# Mutating a nanobody against a Bacillales transposase

The target is a transposase from Bacillales, or possibly one domain of it, and the binder is a nanobody.

Target sequence: MPEQELEFRGINRKHLGMYFEELGGKQMTDDFPYVYKSNEWCGAIVREEELSITSTFKVNSVHIRFNASDDMTLKELIKNYRVKTRRIGG

Starting nanobody: QLQLVESGGGLVQAGGSMRLSCAASGTISDYVVGWHRQAPGKQRELVARINSYGTNYDDSVKGRFTISRDNTKNTVYLQMNSLKVEDTAVYYCAADDNYSATAVGEFEYWGQGTQVTVSS

Here is the predicted structure of the unmutated complex.
């Protein structure tokens, strides 16, 4: 099964989970890893941690694992997910 | 192309306050916006950032600086209180449409800067 892991900064786990639901995923777990499933893909929010950008500047970081039935479905899932994390316009 | 224009800089005595403004040429609500500064002989550094989900601050300014946004005016502010001589720098507003932008090189759009000088 194709898989990719990505890191998202400055967006909390709850909002990142809502994006999976907006894409049609159903929440399957209530704690880390927070798993969201659809017929052809799975998204797992593996952990949320504090990341030091510099010794004096910190942000939250969320690690997400994406799985899909094939490479094209995985690419489309990640493309649609990245649109959710980049909101341009009103 | 998003254009950013900083204003509000100038000379202020230590312990004083100042508010910087960053006016955007278009809708700013879905961007991450950072206030950066560059002191003489230093590298440019991010001191405050804001996106739709929250704010982050450098430890050296926590409790003294507040970043905020007015989406109806497409403007981001930096309220600076209890200013210190070491806050003297050119302050730059920068924005990126990727909410994960954090390093200076990850911001695509930049203003030209406004000088803040804190005298003792």
């Amino acid at each position: 099964m194709p898989e990719q892991e990505l890191e998202f900064r400055g967006i909390n786990r709850k909002h990142l989970g809502m994006y999976f639901e907006e894409l049609g995923g159903k929440q399957m777990t209530d704690d880390f890893p927070y798993v969201y499933k659809s017929n052809e893909w799975c998204g797992a929010i593996v952990r949320e941690e504090e990341l030091s950008i510099t010794s004096t500047f910190k942000v939250n970081s969320v690690h997400i694992r994406f799985n899909a039935s094939d490479d094209m479905t995985l690419k489309e899932l990640i493309k649609n997910y990245r649109v959710k994390t980049r909101r341009i316009g009103g | 192309q998003l254009q950013l224009v900083e204003s509000g800089g100038g000379l202020v005595q230590a312990g004083g306050s100042m508010r910087l403004s960053c006016a955007a040429s278009g809708t700013i609500s879905d961007y991450v916006v950072g206030w950066h500064r560059q002191a003489p002989g230093k590298q440019r550094e991010l001191v405050a950032r804001i996106n739709s989900y929250g704010t982050n601050y450098d430890d050296s300014v926590k409790g003294r600086f507040t970043i905020s946004r007015d989406n109806t005016k497409n403007t981001v502010y930096l309220q600076m209180n209890s200013l210190k001589v070491e806050d003297t720098a050119v302050y730059y507003c920068a924005a990126d449409d990727n909410y994960s932008a954090t390093a200076v090189g990850e911001f695509e759009y930049w203003g030209q800067g406004t000088q803040v000088t804190v005298s003792s």

Residues are numbered sequentially along each chain, not by an antibody scheme. The site on the target has three parts: a strand and loop from E7 to N12, together with helix residues H15 and Y19; a strand-loop-strand segment from I53 to V59; and a helix end and loop from T85 to R87.

Every structure and effect on binding here is computed, not measured. Each trial mutates the working design, the best so far, and is compared with it.

## Trial 1: S100->Y

Binder S100, in CDR3, rests against target R9 and hydrogen-bonds to its backbone. Here S100->Y is predicted to lower binding, so serine stays. The variant has no reliably modelled pose, but an aromatic ring may be too bulky beside this strand.

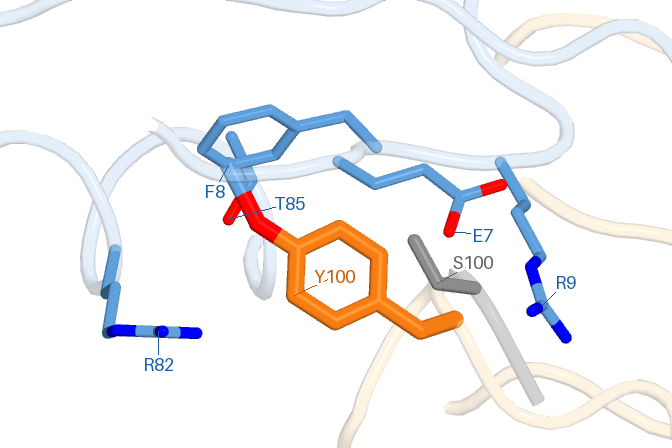
S100->Y, with the old side chain in gray, the new one in orange, and target residues including F8, R9 and T85 in blue. The close-ups each come from a single predicted structure, whose polar contacts are dashed; the description keeps to bonds found in a majority of the models.

## Trial 2: Y53->H

Binder Y53, in CDR2, touches target I11 and H15 and hydrogen-bonds to Y19. With Y53->H, the binder is predicted to rank alongside the working design, which keeps tyrosine.

Histidine touches all three target residues and hydrogen-bonds to H15 and Y19, while binder N56 loses its bond to the target K58 backbone. Gain and loss may cancel.

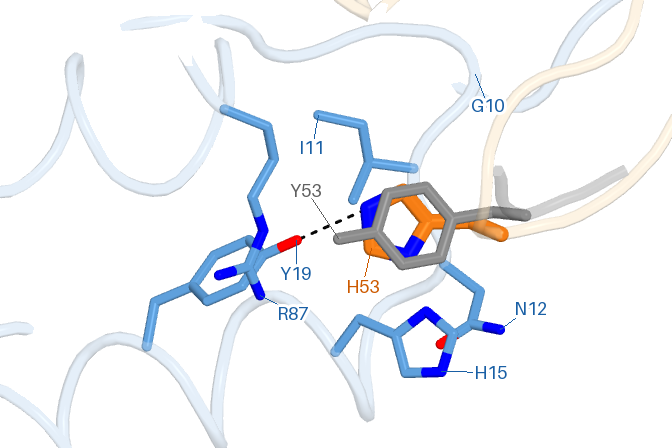
Y53->H with target I11, H15 and Y19.

## Trial 3: Y57->L

Binder Y57, in CDR2, only grazes target T56 and F57. Y57->L is expected to leave affinity intact and is not kept.

Leucine is equally peripheral. CDR3 loses some contacts with target R86 and R87, including a salt bridge, at no evident cost.

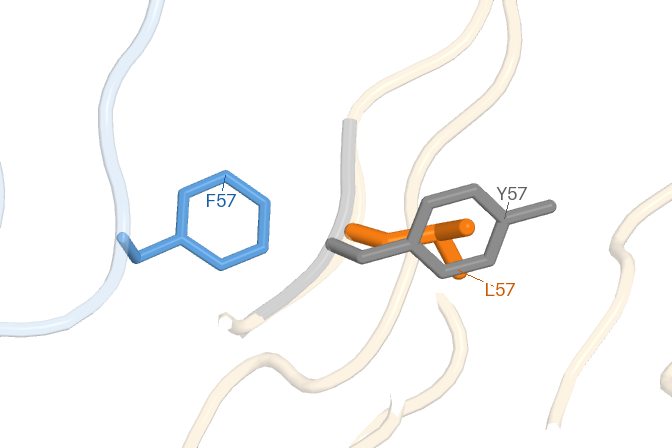
Y57->L with target F57.

## Trial 4: Y53->S

This mutation removes the CDR2 ring that lies against target I11 and H15 and bonds to Y19. Here Y53->S is predicted to raise binding greatly, and it enters the working design.

Serine still touches target I11 and H15, and hydrogen-bonds to H15 and the N12 backbone. Binder Y99 gains a backbone bond to target T85, although binder N56, D97 and T102 each lose a polar contact. A short side chain probably lets CDR2 settle against the target loop, with its hydroxyl in reach of the backbone.

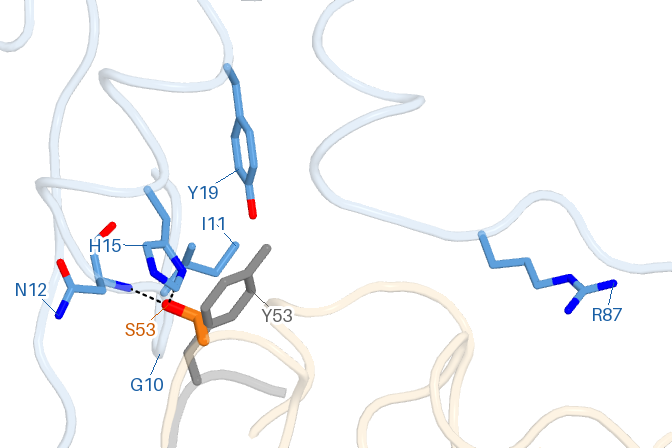
Y53->S with target I11, N12, H15 and Y19.

## Trial 5: S100->E

Binder S100 still contacts target R9 and bonds to its backbone. With S100->E, the modelled binder ranks level with the working design, so serine remains.

Glutamate keeps the backbone bond and touches target F8, while a few CDR2 contacts shift. It forms no salt bridge with target R9: neighbouring opposite charges do not always pair.

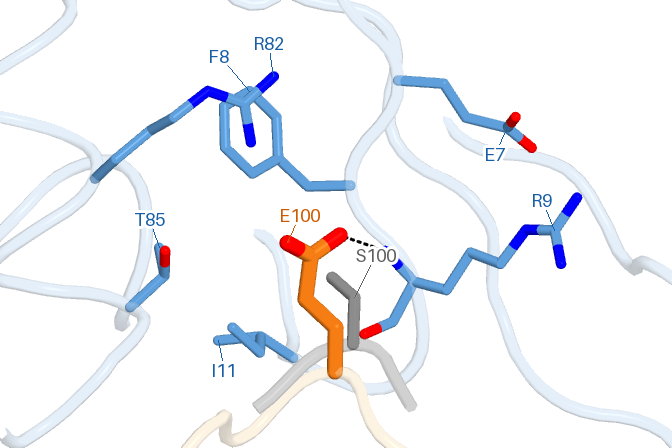
S100->E with target F8, R9 and I11.

## Trial 6: S53->K

Binder S53 fits against target I11 and H15, bonding to H15 and the N12 backbone. S53->K is expected to lower affinity sharply and is discarded. No dependable pose emerges, but a long, charged chain plausibly cannot fit where serine does.

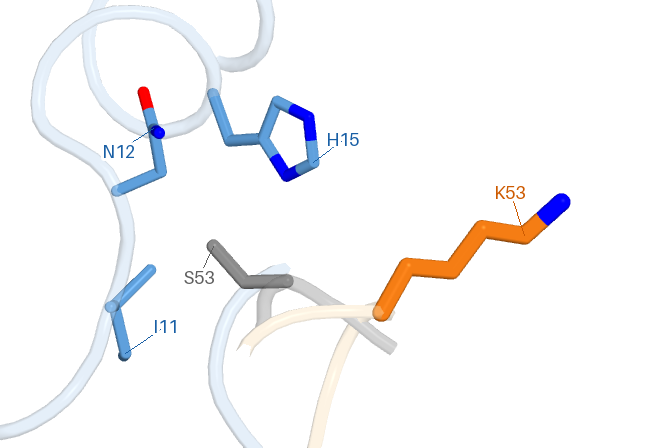
S53->K laid onto the earlier design's pose, with target I11, N12 and H15.

## Trial 7: R49->S/T102->M

Binder R49, in CDR2, bonds to the target G10 backbone and touches F57. Binder T102, in CDR3, meets target I53 and V59. Here R49->S/T102->M is predicted to weaken binding greatly, and neither mutation is kept.

The complex is too uncertain to show contacts. Serine may lack arginine's reach, or methionine may crowd the hydrophobic patch; this trial cannot separate the two.

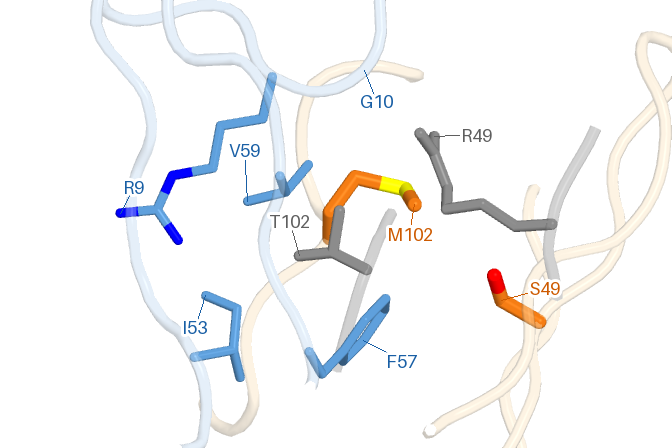
R49->S/T102->M with target G10, I53, F57 and V59.

## Trial 8: R49->W/S53->W

Binder R49 and S53 hydrogen-bond to the backbone of the same target loop, at G10 and N12 respectively. With R49->W/S53->W, the binder is predicted to rank far below the working design, which stands.

The variant cannot be placed with confidence. Two large rings could break those bonds and obstruct the loop, though neither can be blamed alone.

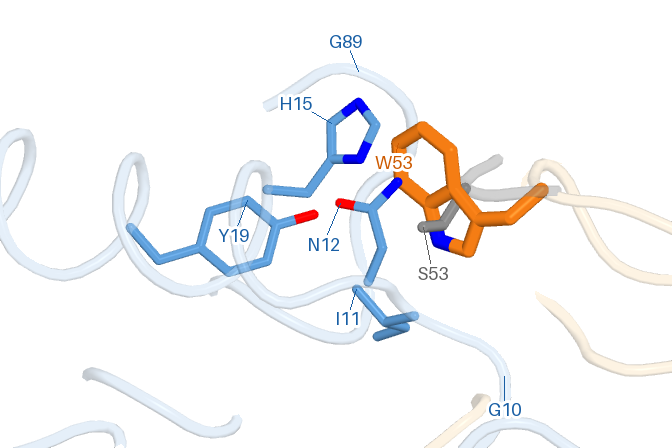
S53->W with target I11, N12, H15 and Y19.

## Trial 9: Y99->Q/T102->V

In CDR3, binder Y99 touches target I11, T85 and R86 and shares a backbone hydrogen bond with T85. Binder T102 lies against target I53 and V59. Y99->Q/T102->V is expected to raise affinity, and both mutations are carried forward.

Glutamine keeps the contacts with target I11 and T85, including the backbone bond. Valine adds target F57 to threonine's partners, and some CDR2 contacts rearrange. Trading threonine's hydroxyl for a methyl plausibly suits this nonpolar patch, but the credit belongs to the pair.

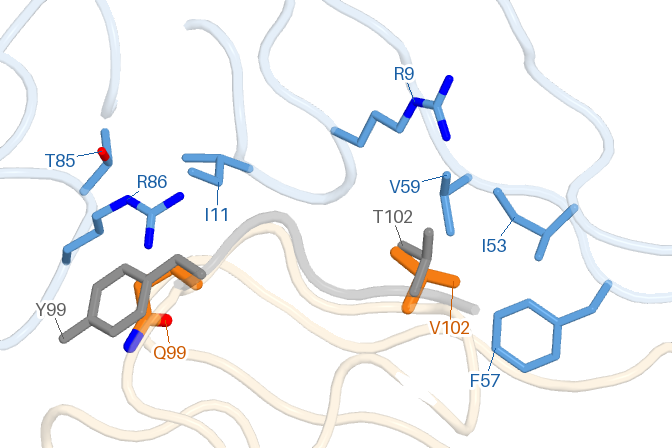
Y99->Q/T102->V with target I11, I53, F57, V59 and T85.

## Trial 10: S100->Q

Binder S100 now makes only its hydrogen bond to the target R9 backbone. Here S100->Q raises predicted binding and joins the working design.

Glutamine preserves that bond and lies against target F8, R9 and I11. A flexible, neutral chain may cover this surface without tyrosine's bulk or glutamate's charge, although those were tried in earlier designs.

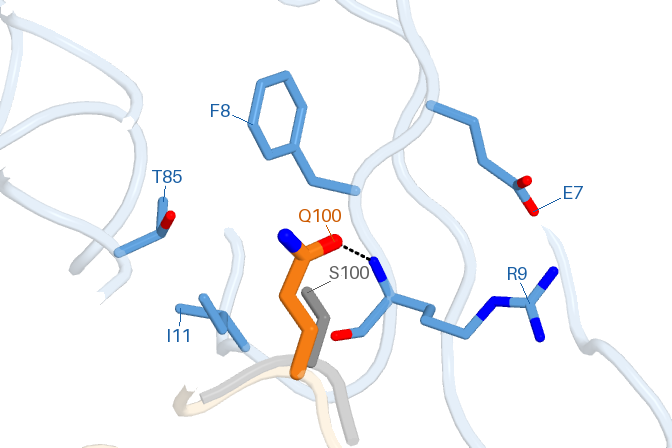
S100->Q with target F8, R9 and I11.

## Trial 11: S53->M

Binder S53 nestles among target I11, N12 and H15, bonded to the N12 backbone. With S53->M, the binder is expected to rank far below the working design, so serine stays.

Methionine reaches target I11, H15 and I88 but loses the backbone bond. Binder Y31, in CDR1, lets go of target R87, and binder R49 loses its bond to target G10. The longer chain probably displaces neighbouring parts of the interface.

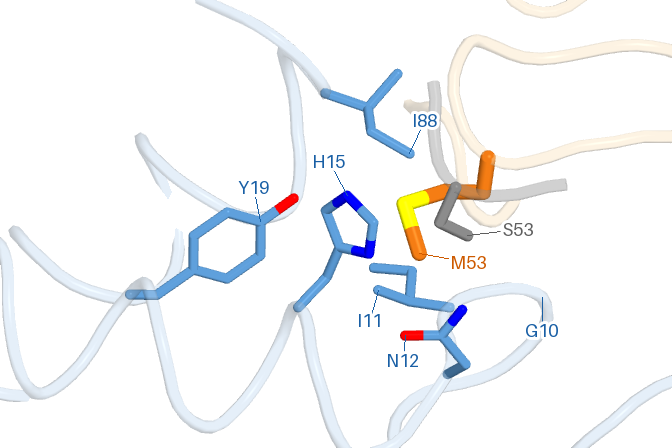
S53->M with target I11, N12, H15 and I88.

## Trial 12: D97->E

Binder D97, in CDR3, now forms a salt bridge with target R86 and rests on R87, bonding to it backbone to backbone. D97->E is expected to leave affinity about the same and is not adopted. Glutamate makes the same contacts, suggesting that the flexible arginine accommodates either acid.

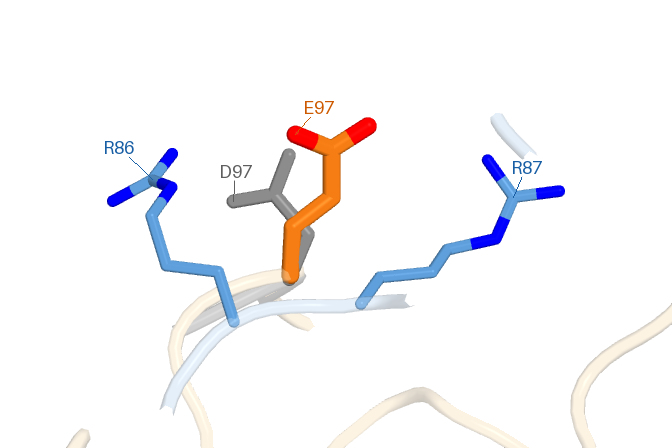
D97->E with target R86 and R87.

## Trial 13: Y57->N

Binder Y57 still makes only glancing contact with target T56 and F57. Here Y57->N keeps computed binding steady, and tyrosine remains. Asparagine, like leucine, hardly meets the target, which probably explains the tolerance.

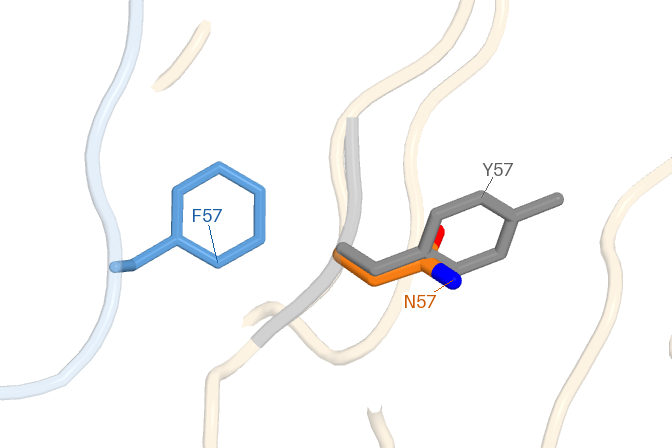
Y57->N with target F57.

## Trial 14: N51->H/Q99->Y

Binder N51, in CDR2, hydrogen-bonds to the target G10 backbone, while binder Q99 contacts target I11 and T85. With N51->H/Q99->Y, the binder is predicted to fall far below the working design, and the pair is dropped.

There is no trustworthy pose to inspect. Earlier working designs accommodated Y99, so histidine is the likelier cause, but this trial does not isolate it.

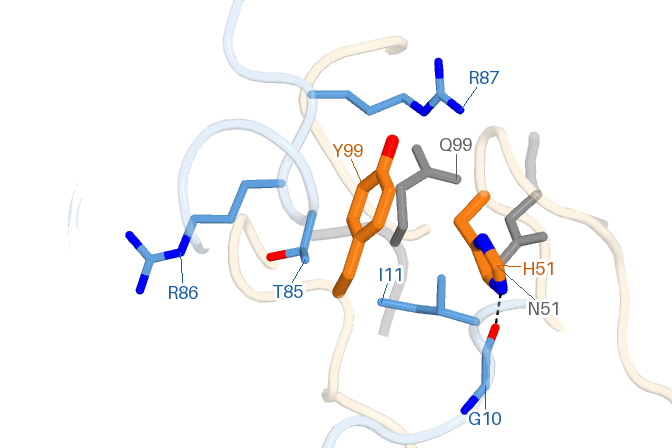
N51->H/Q99->Y with target G10, I11, T85 and R86.

## Trial 15: D58->Y

Binder D58, in CDR2, hydrogen-bonds to target T56 and sits against T56 and F57. D58->Y is expected to reduce affinity greatly, so aspartate is retained.

Tyrosine touches both target residues but makes no hydrogen bond. This turn seems to favor a compact polar partner over added aromatic surface.

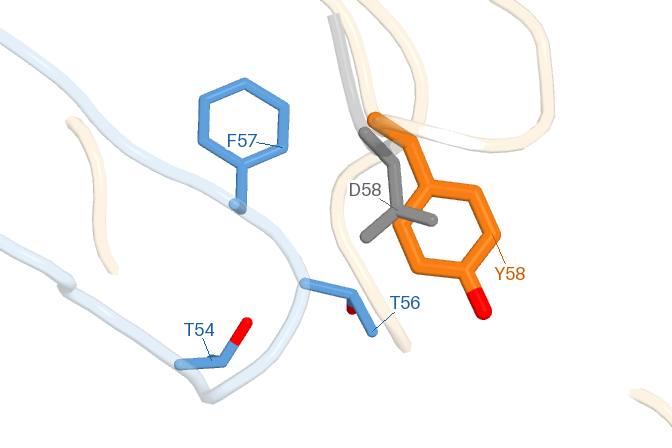
D58->Y with target T54, T56 and F57.

## Trial 16: N51->H

Binder N51, bonded to the target G10 backbone, now changes alone. Here N51->H is predicted to lower binding sharply and is rejected. It could therefore account for the loss in trial 14.

Histidine keeps the bond, but binder Y31 loses target R87, and the binder S52 backbone loses its bond to target H15. Binder Q99 gains contacts with target Y19, K84 and I88. The larger ring may shift the whole pose, so a preserved local bond does not guarantee a preserved interface.

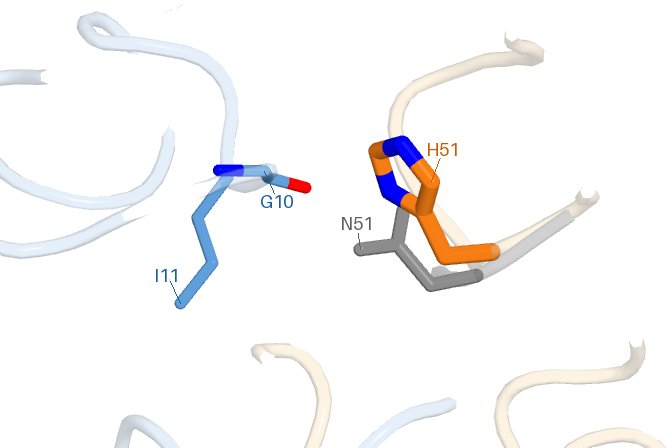
N51->H with target G10 and I11.

## The final design

The best design carries Y53->S/Y99->Q/S100->Q/T102->V. It is predicted to bind far better than the starting nanobody, through a confidently modelled interface.

Final nanobody: QLQLVESGGGLVQAGGSMRLSCAASGTISDYVVGWHRQAPGKQRELVARINSSGTNYDDSVKGRFTISRDNTKNTVYLQMNSLKVEDTAVYYCAADDNQQAVAVGEFEYWGQGTQVTVSS

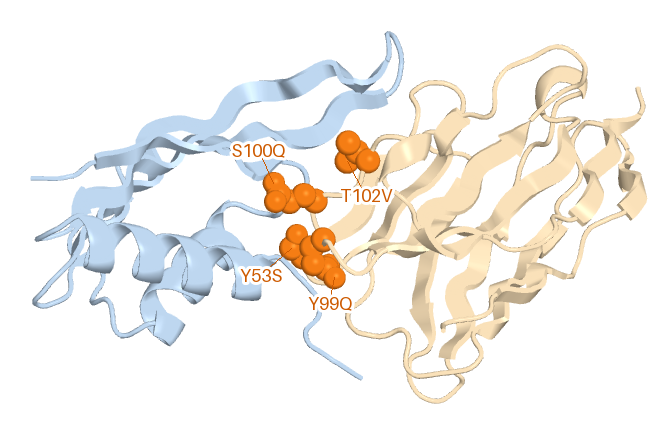
The final complex, with the target in pale blue, the binder in pale orange, and side chains that differ from the start as orange spheres.

## What this target wants from a binder

The predictions favor a close, polar fit to the backbone of target G10 to N12, supplied by binder R49, N51 and S53. Serine is strongly preferred at binder position 53 over the larger side chains tried. At target T56, they favor a compact hydrogen-bonding partner, binder D58.

In CDR3, they favor neutral, flexible Q100 along target F8 to I11, and the pairing of Q99 at target T85 with small, hydrophobic V102 against target I53 and V59. Either acid at binder position 97 serves target R86, and binder position 57 tolerates both substitutions tried.

The changes to avoid, as modelled, are added bulk at binder positions 51 and 53, tyrosine at 58 or 100, and possibly replacement of binder R49, which is tested only alongside other mutations.